# Substitutions in a minibinder against nucleoside diphosphate kinase

Target, nucleoside diphosphate kinase: MDFERTFVMVKPDGVERGVIGEVISRLERKGLKIVAMKMLKIKDSLAKEHYAEHREKPFFNALLAYITSGPVVAMVVEGKNAIKVVRTLVGATNPIEADPGTIRGDFGMDLGRNIIHASDSEESAKREISLFFNPDEILSYERAIDRWIYE

Starting binder: RSAAELIREIRETIDDLREMREEEREMLEDGDKGSARNEIGQIFLYYVRRYIRELRRRLRRLIAELRRQ

Predicted complex (target, then binder):
Amino acid sequence: MDFERTFVMVKPDGVERGVIGEVISRLERKGLKIVAMKMLKIKDSLAKEHYAEHREKPFFNALLAYITSGPVVAMVVEGKNAIKVVRTLVGATNPIEADPGTIRGDFGMDLGRNIIHASDSEESAKREISLFFNPDEILSYERAIDRWIYE
Amino acid sequence: RSAAELIREIRETIDDLREMREEEREMLEDGDKGSARNEIGQIFLYYVRRYIRELRRRLRRLIAELRRQ
């Protein structure tokens, strides 16, 4: 029961900067399993749902404009402790504070353009997965290499 | 710009600063409950803190100009 799923999204700046493949590569080389993936342009209604808790905060409309400004790549990623593992790979939310070797540390310069979103809790992961994916879009499959990743 | 206008702008800037510091305080109090909000909440907190810095710079400029009156 240690396997869990998390939500990962390459944001419009990450897509524009051409780092989709790098993100996917880092996830897979860590041993994580990608169980859903799609490119989409986020509609206003979906963006409002994603940020719903913050709709009364200043800068809400600026964040809506940003996240809807171009295509994103949304993913569901599975593995033992996947939420923590993915956040470690992504690095601190503010790229200036993110360690070298992390996605944000290697490619990010500004918190307002920080490449990627990753769920930061089990609750947020479940919510974000359900917002972006129907259950039939999330696949269950085995990898021959799993015995080499997990004891 | 007259001294009266500067005092009015200073008061407005102080009011804005007070409002944004209250927003900052509220975000910090709720940060742990929202691990999801922690990722997204940090983005909002960053913009609020950036605006607080801008307001502080504006306030310093206005006060310096008033003192030259």
């Amino acid at each position: 029961m240690d396997f869990e799923r998390t939500f990962v999204m390459v944001k419009p700046d990450g897509v524009e900067r051409g780092v989709i493949g790098e993100v996917i590569s880092r996830l897979e080389r860590k041993g994580l399993k990608i169980v859903a993936m799609k490119m989409l342009k986020i509609k206003d209604s979906l963006a409002k749902e994603h940020y719903a808790e913050h709709r009364e905060k200043p800068f809400f409309n600026a964040l809506l404009a940003y996240i809807t400004s171009g295509p994103v790549v949304a993913m569901v990623v599975e593995g033992k402790n996947a939420i923590k593992v993915v956040r470690t790979l992504v690095g601190a939310t503010n790229p200036i504070e993110a360690d070298p070797g992390t996605i944000r540390g290697d490619f990010g310069m500004d918190l307002g353009r920080n490449i990627i979103h990753a769920s930061d809790s089990e609750e947020s992961a479940k919510r974000e997965i359900s917002l972006f994916f129907n259950p039939d879009e999330i696949l269950s499959y085995e990898r021959a290499i799993d015995r080499w990743i997990y004891e | 710009r007259s001294a009266a206008e500067l005092i009015r702008e200073i008061r407005e800037t102080i009011d804005d600063l007070r409002e944004m510091r209250e927003e900052e305080r509220e975000m910090l109090e709720d940060g742990d409950k929202g691990s999801a909000r922690n990722e997204i909440g940090q983005i909002f907190l960053y913009y609020v803190r950036r605006y607080i810095r801008e307001l502080r710079r504006r306030l310093r400029r206005l006060i310096a100009e008033l003192r030259r009156q």

All structures and binding outcomes here come from computed models of the complex, not from measurement.

## Y47D

The binder's Tyr47, on helix 2, rests against the target's Phe59 and Leu63. What does Y47D do?

It is predicted to weaken binding greatly, so the starting design remains the baseline. No reliable binding geometry emerges. A short, charged aspartate is probably a poor partner for these hydrophobic side chains.

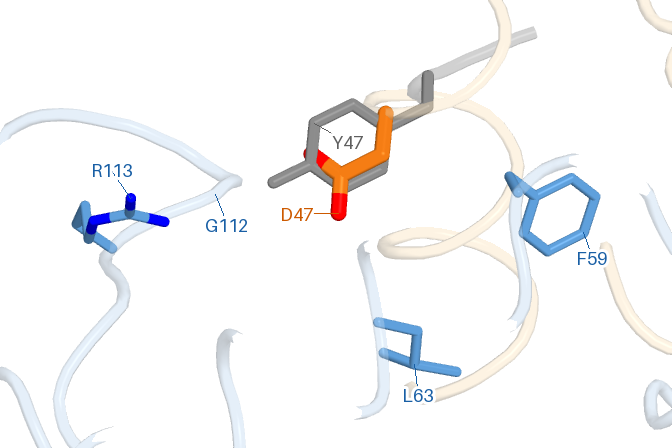
Y47D, with the old side chain in gray, the new one in orange, and target residues Phe59, Leu63, Gly112 and Arg113 in blue. Only one of the repeated predictions is pictured each time, with dashes for its possible hydrogen bonds; some don't hold up in repeat predictions, and the text doesn't count them.

## R37K

Arg37 sits in a binder loop and makes no consistent contact with the target. Does R37K matter?

Predicted binding is about the same, and the baseline keeps arginine. Lysine finds no lasting partner either, and it preserves the positive charge, so the target presumably sees little difference.

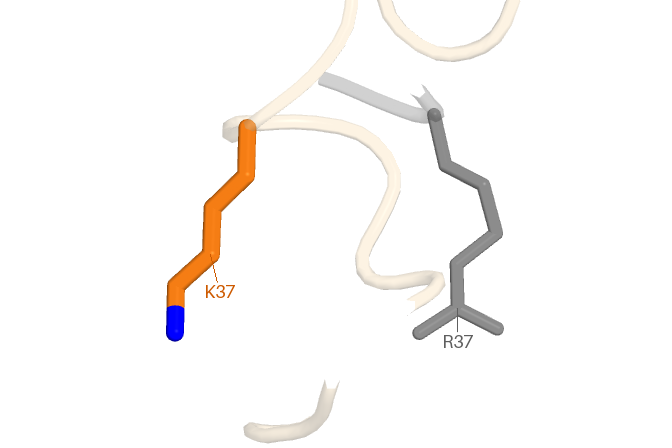
R37K, with the old binder laid onto the new pose and no target residue near enough to draw.

## E39T

Glu39, on the binder's helix 2, forms salt bridges with the target's Arg87 and Arg104. It also touches target Thr93 and Asp120, with a hydrogen bond to the former and a backbone hydrogen bond to the latter. How does E39T fare?

It is predicted to weaken binding and is dropped. The modelled complex is uncertain. Threonine can form hydrogen bonds, but it likely lacks the reach and charge to engage the arginines.

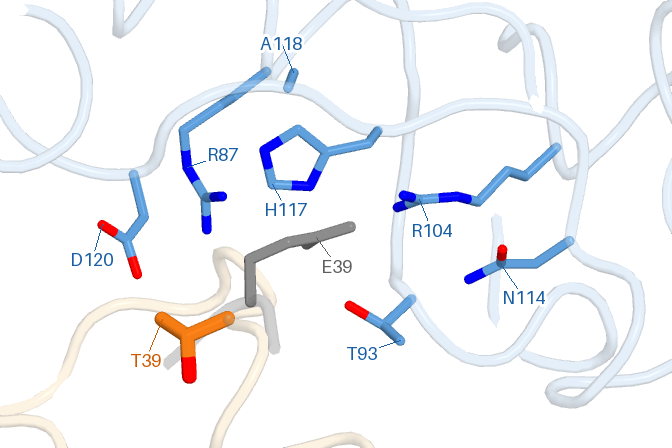
E39T among target residues including Arg87, Thr93, Arg104 and Asp120.

## E39H

What if E39H puts a polar ring in place of that same salt-bridging glutamate?

Binding is predicted to weaken sharply, and Glu39 stays. The binder cannot be placed with confidence. Histidine is mostly uncharged at neutral pH, so it probably cannot complement the target's arginines.

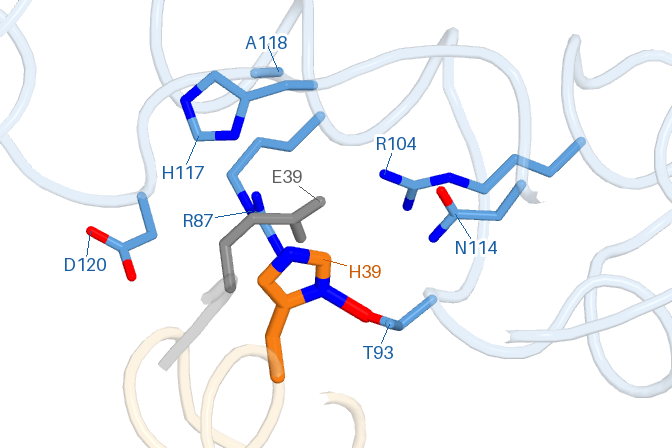
E39H with target residues including Arg87, Arg104 and His117.

## E39Y

E39Y exchanges the partner of target Arg87 and Arg104 for a long aromatic side chain tipped with a hydroxyl. What follows?

Predicted binding is far weaker, leaving the baseline as it is. There is no dependable structure to inspect, but tyrosine removes the charge and may also crowd this polar site.

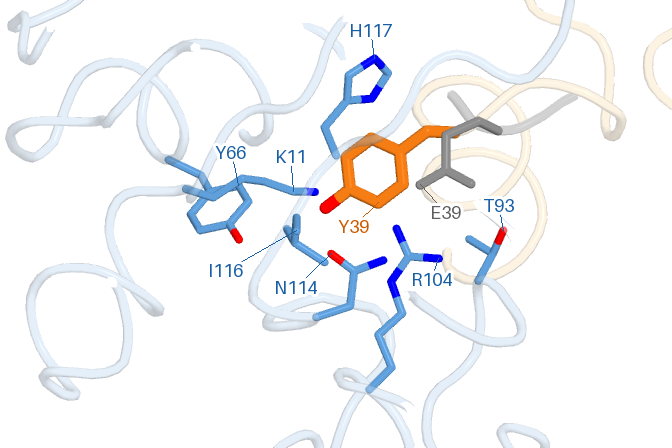
E39Y laid onto the baseline pose, near target Lys11, Tyr66, Arg104 and His117.

## Y46V

The binder's Tyr46, on helix 2, hydrogen-bonds to target Asp110 and leans on target Leu111. What comes of Y46V?

This substitution is predicted to weaken binding severely and is set aside. The binder's position is left in doubt. Valine may be too short to cover Leu111, and its branching near the backbone is also less suited to a helix.

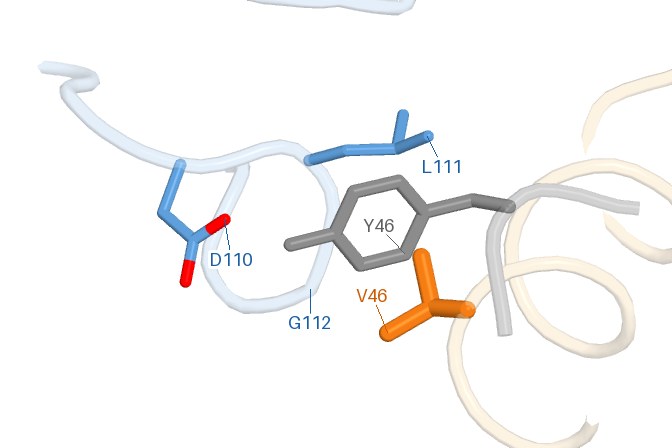
Y46V beside target Asp110, Leu111 and Gly112.

## Y46F

Y46F keeps the ring that meets target Leu111 and removes the hydroxyl that bonds to Asp110. How does binding respond?

It is predicted to be essentially unchanged, and the baseline retains tyrosine. Phe46 still lies against Leu111, without the hydrogen bond. This suggests that the ring does most of the work here.

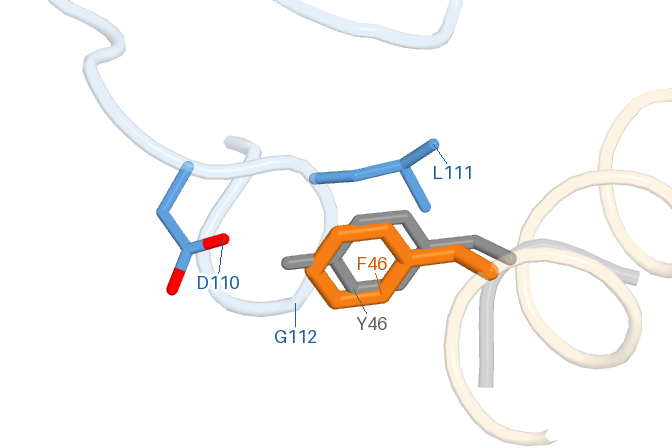
Y46F beside target Asp110, Leu111 and Gly112.

## Q42K

Gln42, on the binder's helix 2, touches and hydrogen-bonds to target Thr93. What is the effect of Q42K?

Predicted binding holds roughly level, and the substitution is not adopted. Lys42 stays in contact with Thr93 but loses the hydrogen bond, which therefore seems to contribute little.

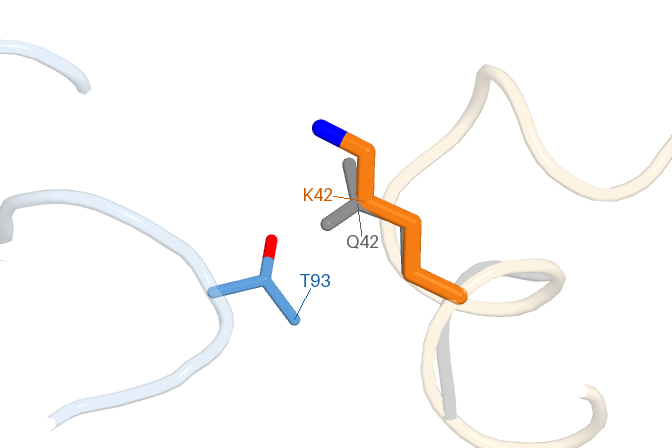
Q42K next to target Thr93.

## Y46K

What happens when Y46K puts a positive charge in place of the tyrosine contacting target Asp110 and Leu111?

Binding is predicted to weaken greatly, so Tyr46 remains. A salt bridge to Asp110 might look plausible, but no trustworthy complex appears. A flexible lysine probably cannot replace the ring's broad, flat surface.

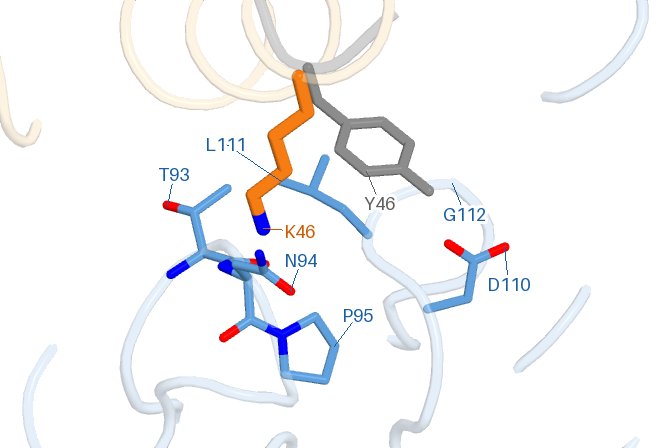
Y46K laid onto the baseline pose, near target Asn94, Asp110 and Leu111.

## E39L

Leucine is close to glutamate in size, but nonpolar. How does E39L do at the position that pairs with target Arg87 and Arg104?

It is predicted to weaken binding drastically and is discarded. The binding geometry is again unresolved. Small, aromatic and aliphatic replacements all do worse here, which points to the negative charge as the likely requirement.

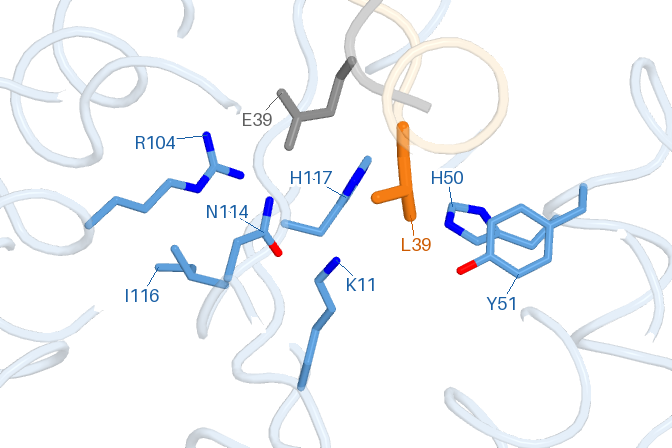
E39L laid onto the baseline pose, near target Lys11, Arg104 and His117.

## I40K

The binder's Ile40, on helix 2, nestles against target Tyr51, His54 and His117. What does I40K bring?

It is predicted to strengthen binding and enters the baseline. Lys40 lies along target His50 and Tyr51, hydrogen-bonds to the His50 backbone and forms a salt bridge with target Glu128. Its hydrocarbon stem likely preserves packing while its tip reaches polar partners, apparently outweighing the like charge of target Arg127 nearby. Elsewhere, binder Met27 gains contact with target Phe59, while binder Tyr47 loses it and binder Ile43 leaves target Leu111.

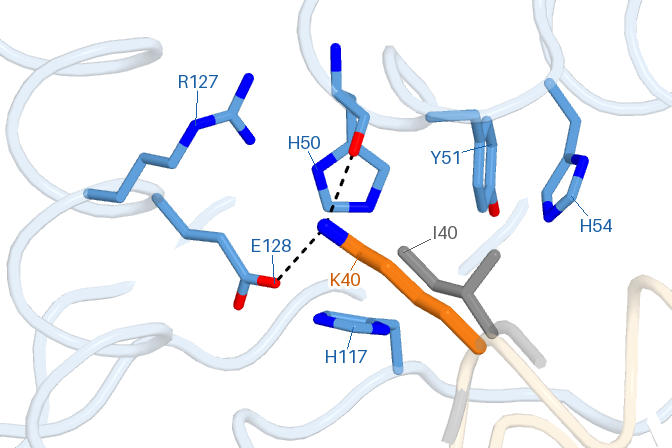
I40K with target residues including His50, Tyr51, Arg127 and Glu128.

## M27F

Met27, on the binder's helix 1, now touches target Phe59. What results when M27F offers that ring an aromatic neighbour?

A large weakening of binding is predicted, and methionine stays. Phe27 makes no stable contact with the target. Binder Glu39 loses its backbone hydrogen bond to target Asp120, and binder Lys40 trades target His50 for Ser124. The rigid ring may shift the binder enough to disturb distant contacts.

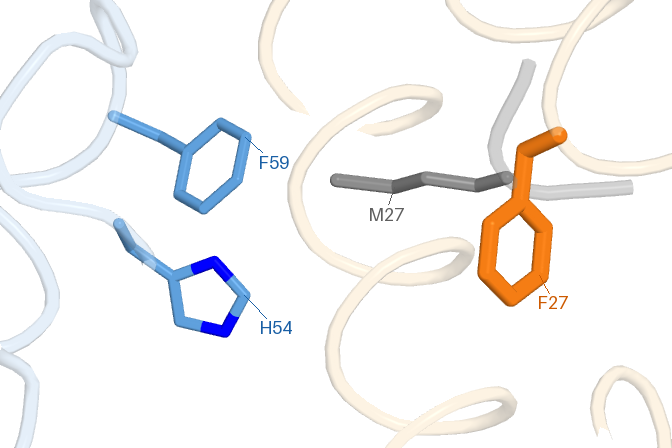
M27F with target His54 and Phe59.

## F44Q

In the baseline, Phe44 on the binder's helix 2 sits among target Tyr51, His54, Phe59 and Leu63. Where does F44Q lead?

It is predicted to weaken binding substantially and is not kept. Gln44 reaches only His54 and Phe59, and binder Met27, Glu39 and Lys40 also lose some packing. A polar amide seems ill suited to this largely hydrophobic patch.

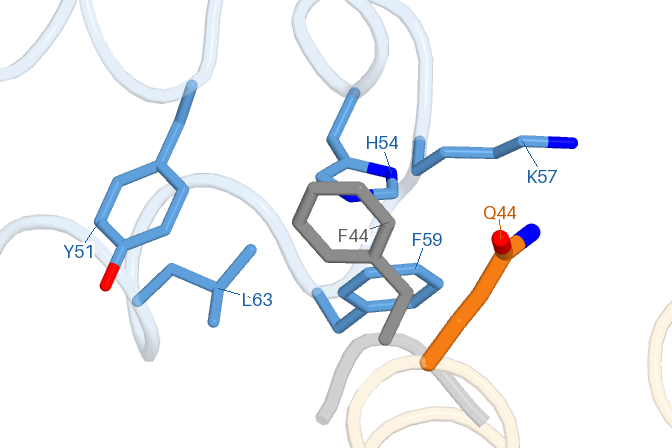
F44Q among target Tyr51, His54, Lys57, Phe59 and Leu63.

## N38T

Asn38, in the binder loop just before helix 2, only grazes target Asp120. Does N38T make a difference?

This step is predicted to strengthen binding, so N38T joins I40K in the baseline. Thr38 brushes Asp120 just as lightly, and the contacts do not explain the gain.

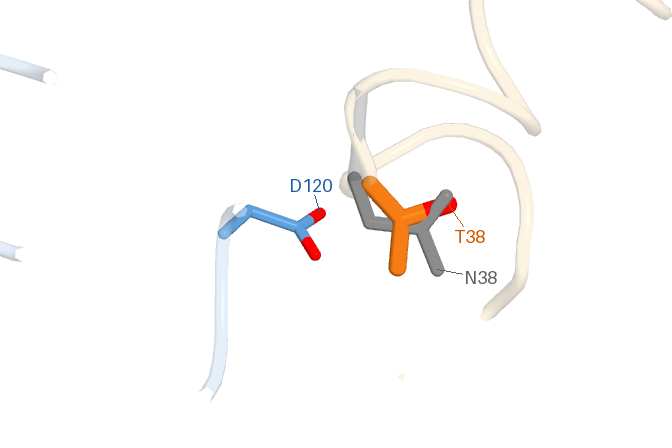
N38T near target Asp120.

## Y46T

The binder's Tyr46 now covers target Leu111 and Gly112. What about Y46T, which carries a hydroxyl on a smaller frame?

Predicted binding weakens steeply, and the baseline stands. Thr46 touches only Leu111. Binder Tyr47 also comes away from target Ala62 and Leu63, and binder Phe44 from target Phe59. The ring at position 46 may help seat this whole stretch of helix.

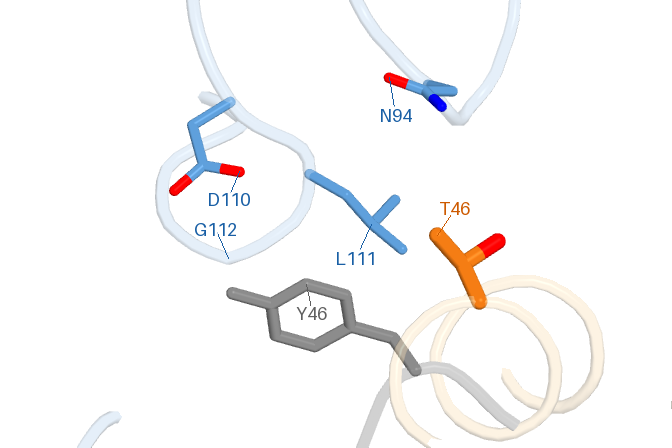
Y46T with target Asn94, Asp110, Leu111 and Gly112.

## F44L

The binder's Phe44 currently contacts target Tyr51, Phe59 and Leu63. How does F44L, a smaller and nonaromatic choice, compare?

It is predicted to strengthen binding and is carried forward with N38T and I40K. Leu44 fits against target Tyr51 and Phe60. Binder Glu23 gains a salt bridge to target Arg55, while binder Lys40 and Ile43 gain contact with target His117 and Tyr51, respectively. Unlike glutamine, leucine keeps the position hydrophobic, and being smaller than phenylalanine it may let its neighbours settle closer.

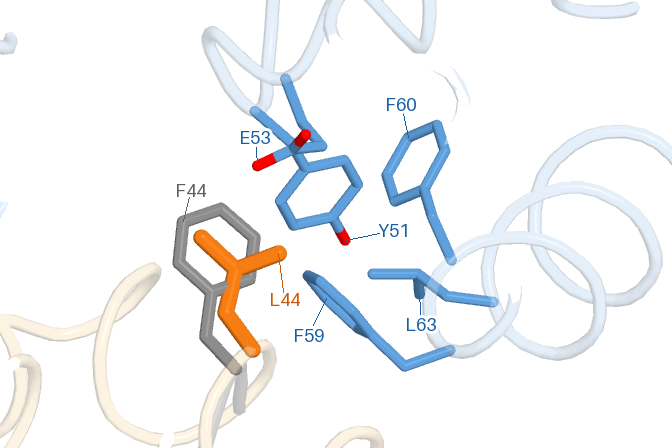
F44L among target residues including Tyr51, Phe59, Phe60 and Leu63.

## I43T

Ile43, on the binder's helix 2, is tucked against target Tyr51, Leu63 and Leu111. What does I43T change?

Binding is predicted to weaken greatly, so isoleucine is retained. Thr43 holds on to Leu63 alone, and binder Leu44 moves from target Phe60 to Phe59. Threonine is probably too small and polar to span these hydrophobic surfaces.

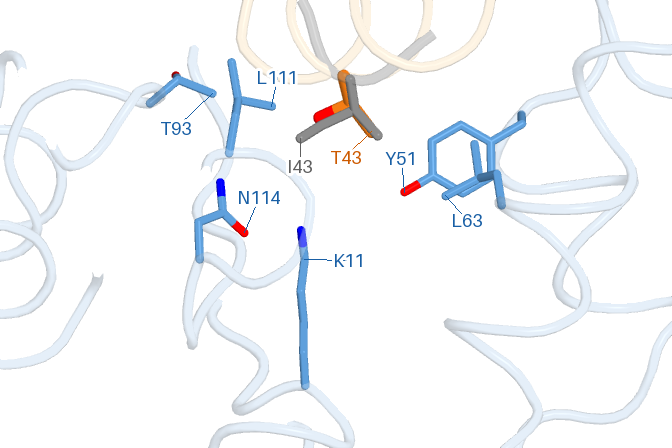
I43T with target residues including Tyr51, Leu63 and Leu111.

## Y47K

The binder's Tyr47 now lies against target Ala62, Leu63 and Gly112, and hydrogen-bonds to the Gly112 backbone and to target Arg113. How does Y47K turn out?

It is predicted to weaken binding sharply and is left out. Lys47 touches target Phe59 and brings its positive charge close to Arg113. Binder Glu19 and Glu23 also lose their salt bridges to target Lys57 and Arg55. Since aspartate also does poorly here, losing tyrosine's ring and hydroxyl is the likely common cause, with repulsion perhaps adding to it.

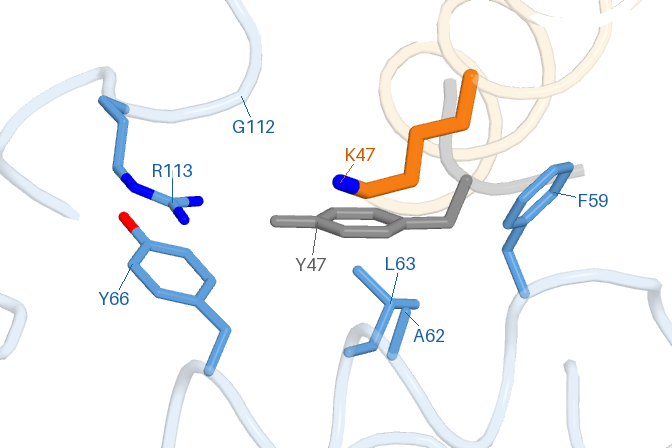
Y47K with target residues including Phe59, Leu63, Gly112 and Arg113.

## The design with N38T, I40K and F44L

The best design carries these three substitutions and is predicted to bind far more strongly than the starting one.

Final binder: RSAAELIREIRETIDDLREMREEEREMLEDGDKGSARTEKGQILLYYVRRYIRELRRRLRRLIAELRRQ

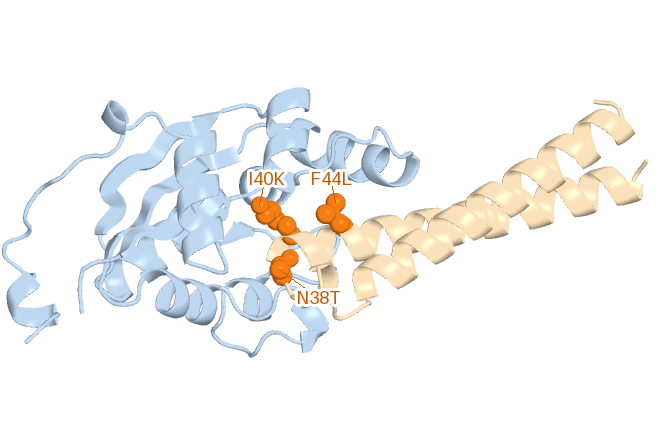
The whole final complex, with the target in pale blue, the binder in pale orange and the side chains changed by N38T, I40K and F44L as orange spheres.

What, then, does this target want from a binder? The predictions favor an interface carried by helix 2, with charged residues at one end. Glutamate at binder position 39 pairs with target Arg87 and Arg104, and lysine at 40 reaches target Glu128. Threonine is preferred to asparagine at 38, for reasons the contacts leave open.

Further along the helix, the predictions favor hydrophobic side chains of the appropriate size: isoleucine at 43, leucine at 44, an aromatic ring at 46 with or without its hydroxyl, and tyrosine at 47. Together they cover target Tyr51, Phe60, Leu63 and Leu111. Helix 1 lends support through Glu19 and Glu23, which pair with target Lys57 and Arg55.

Binder positions 37 and 42 accept lysine with little predicted effect. The predictions argue against removing the charge at 39, putting polar side chains at 43 or 44, giving up the rings at 46 or 47, and placing a bulky phenylalanine at 27.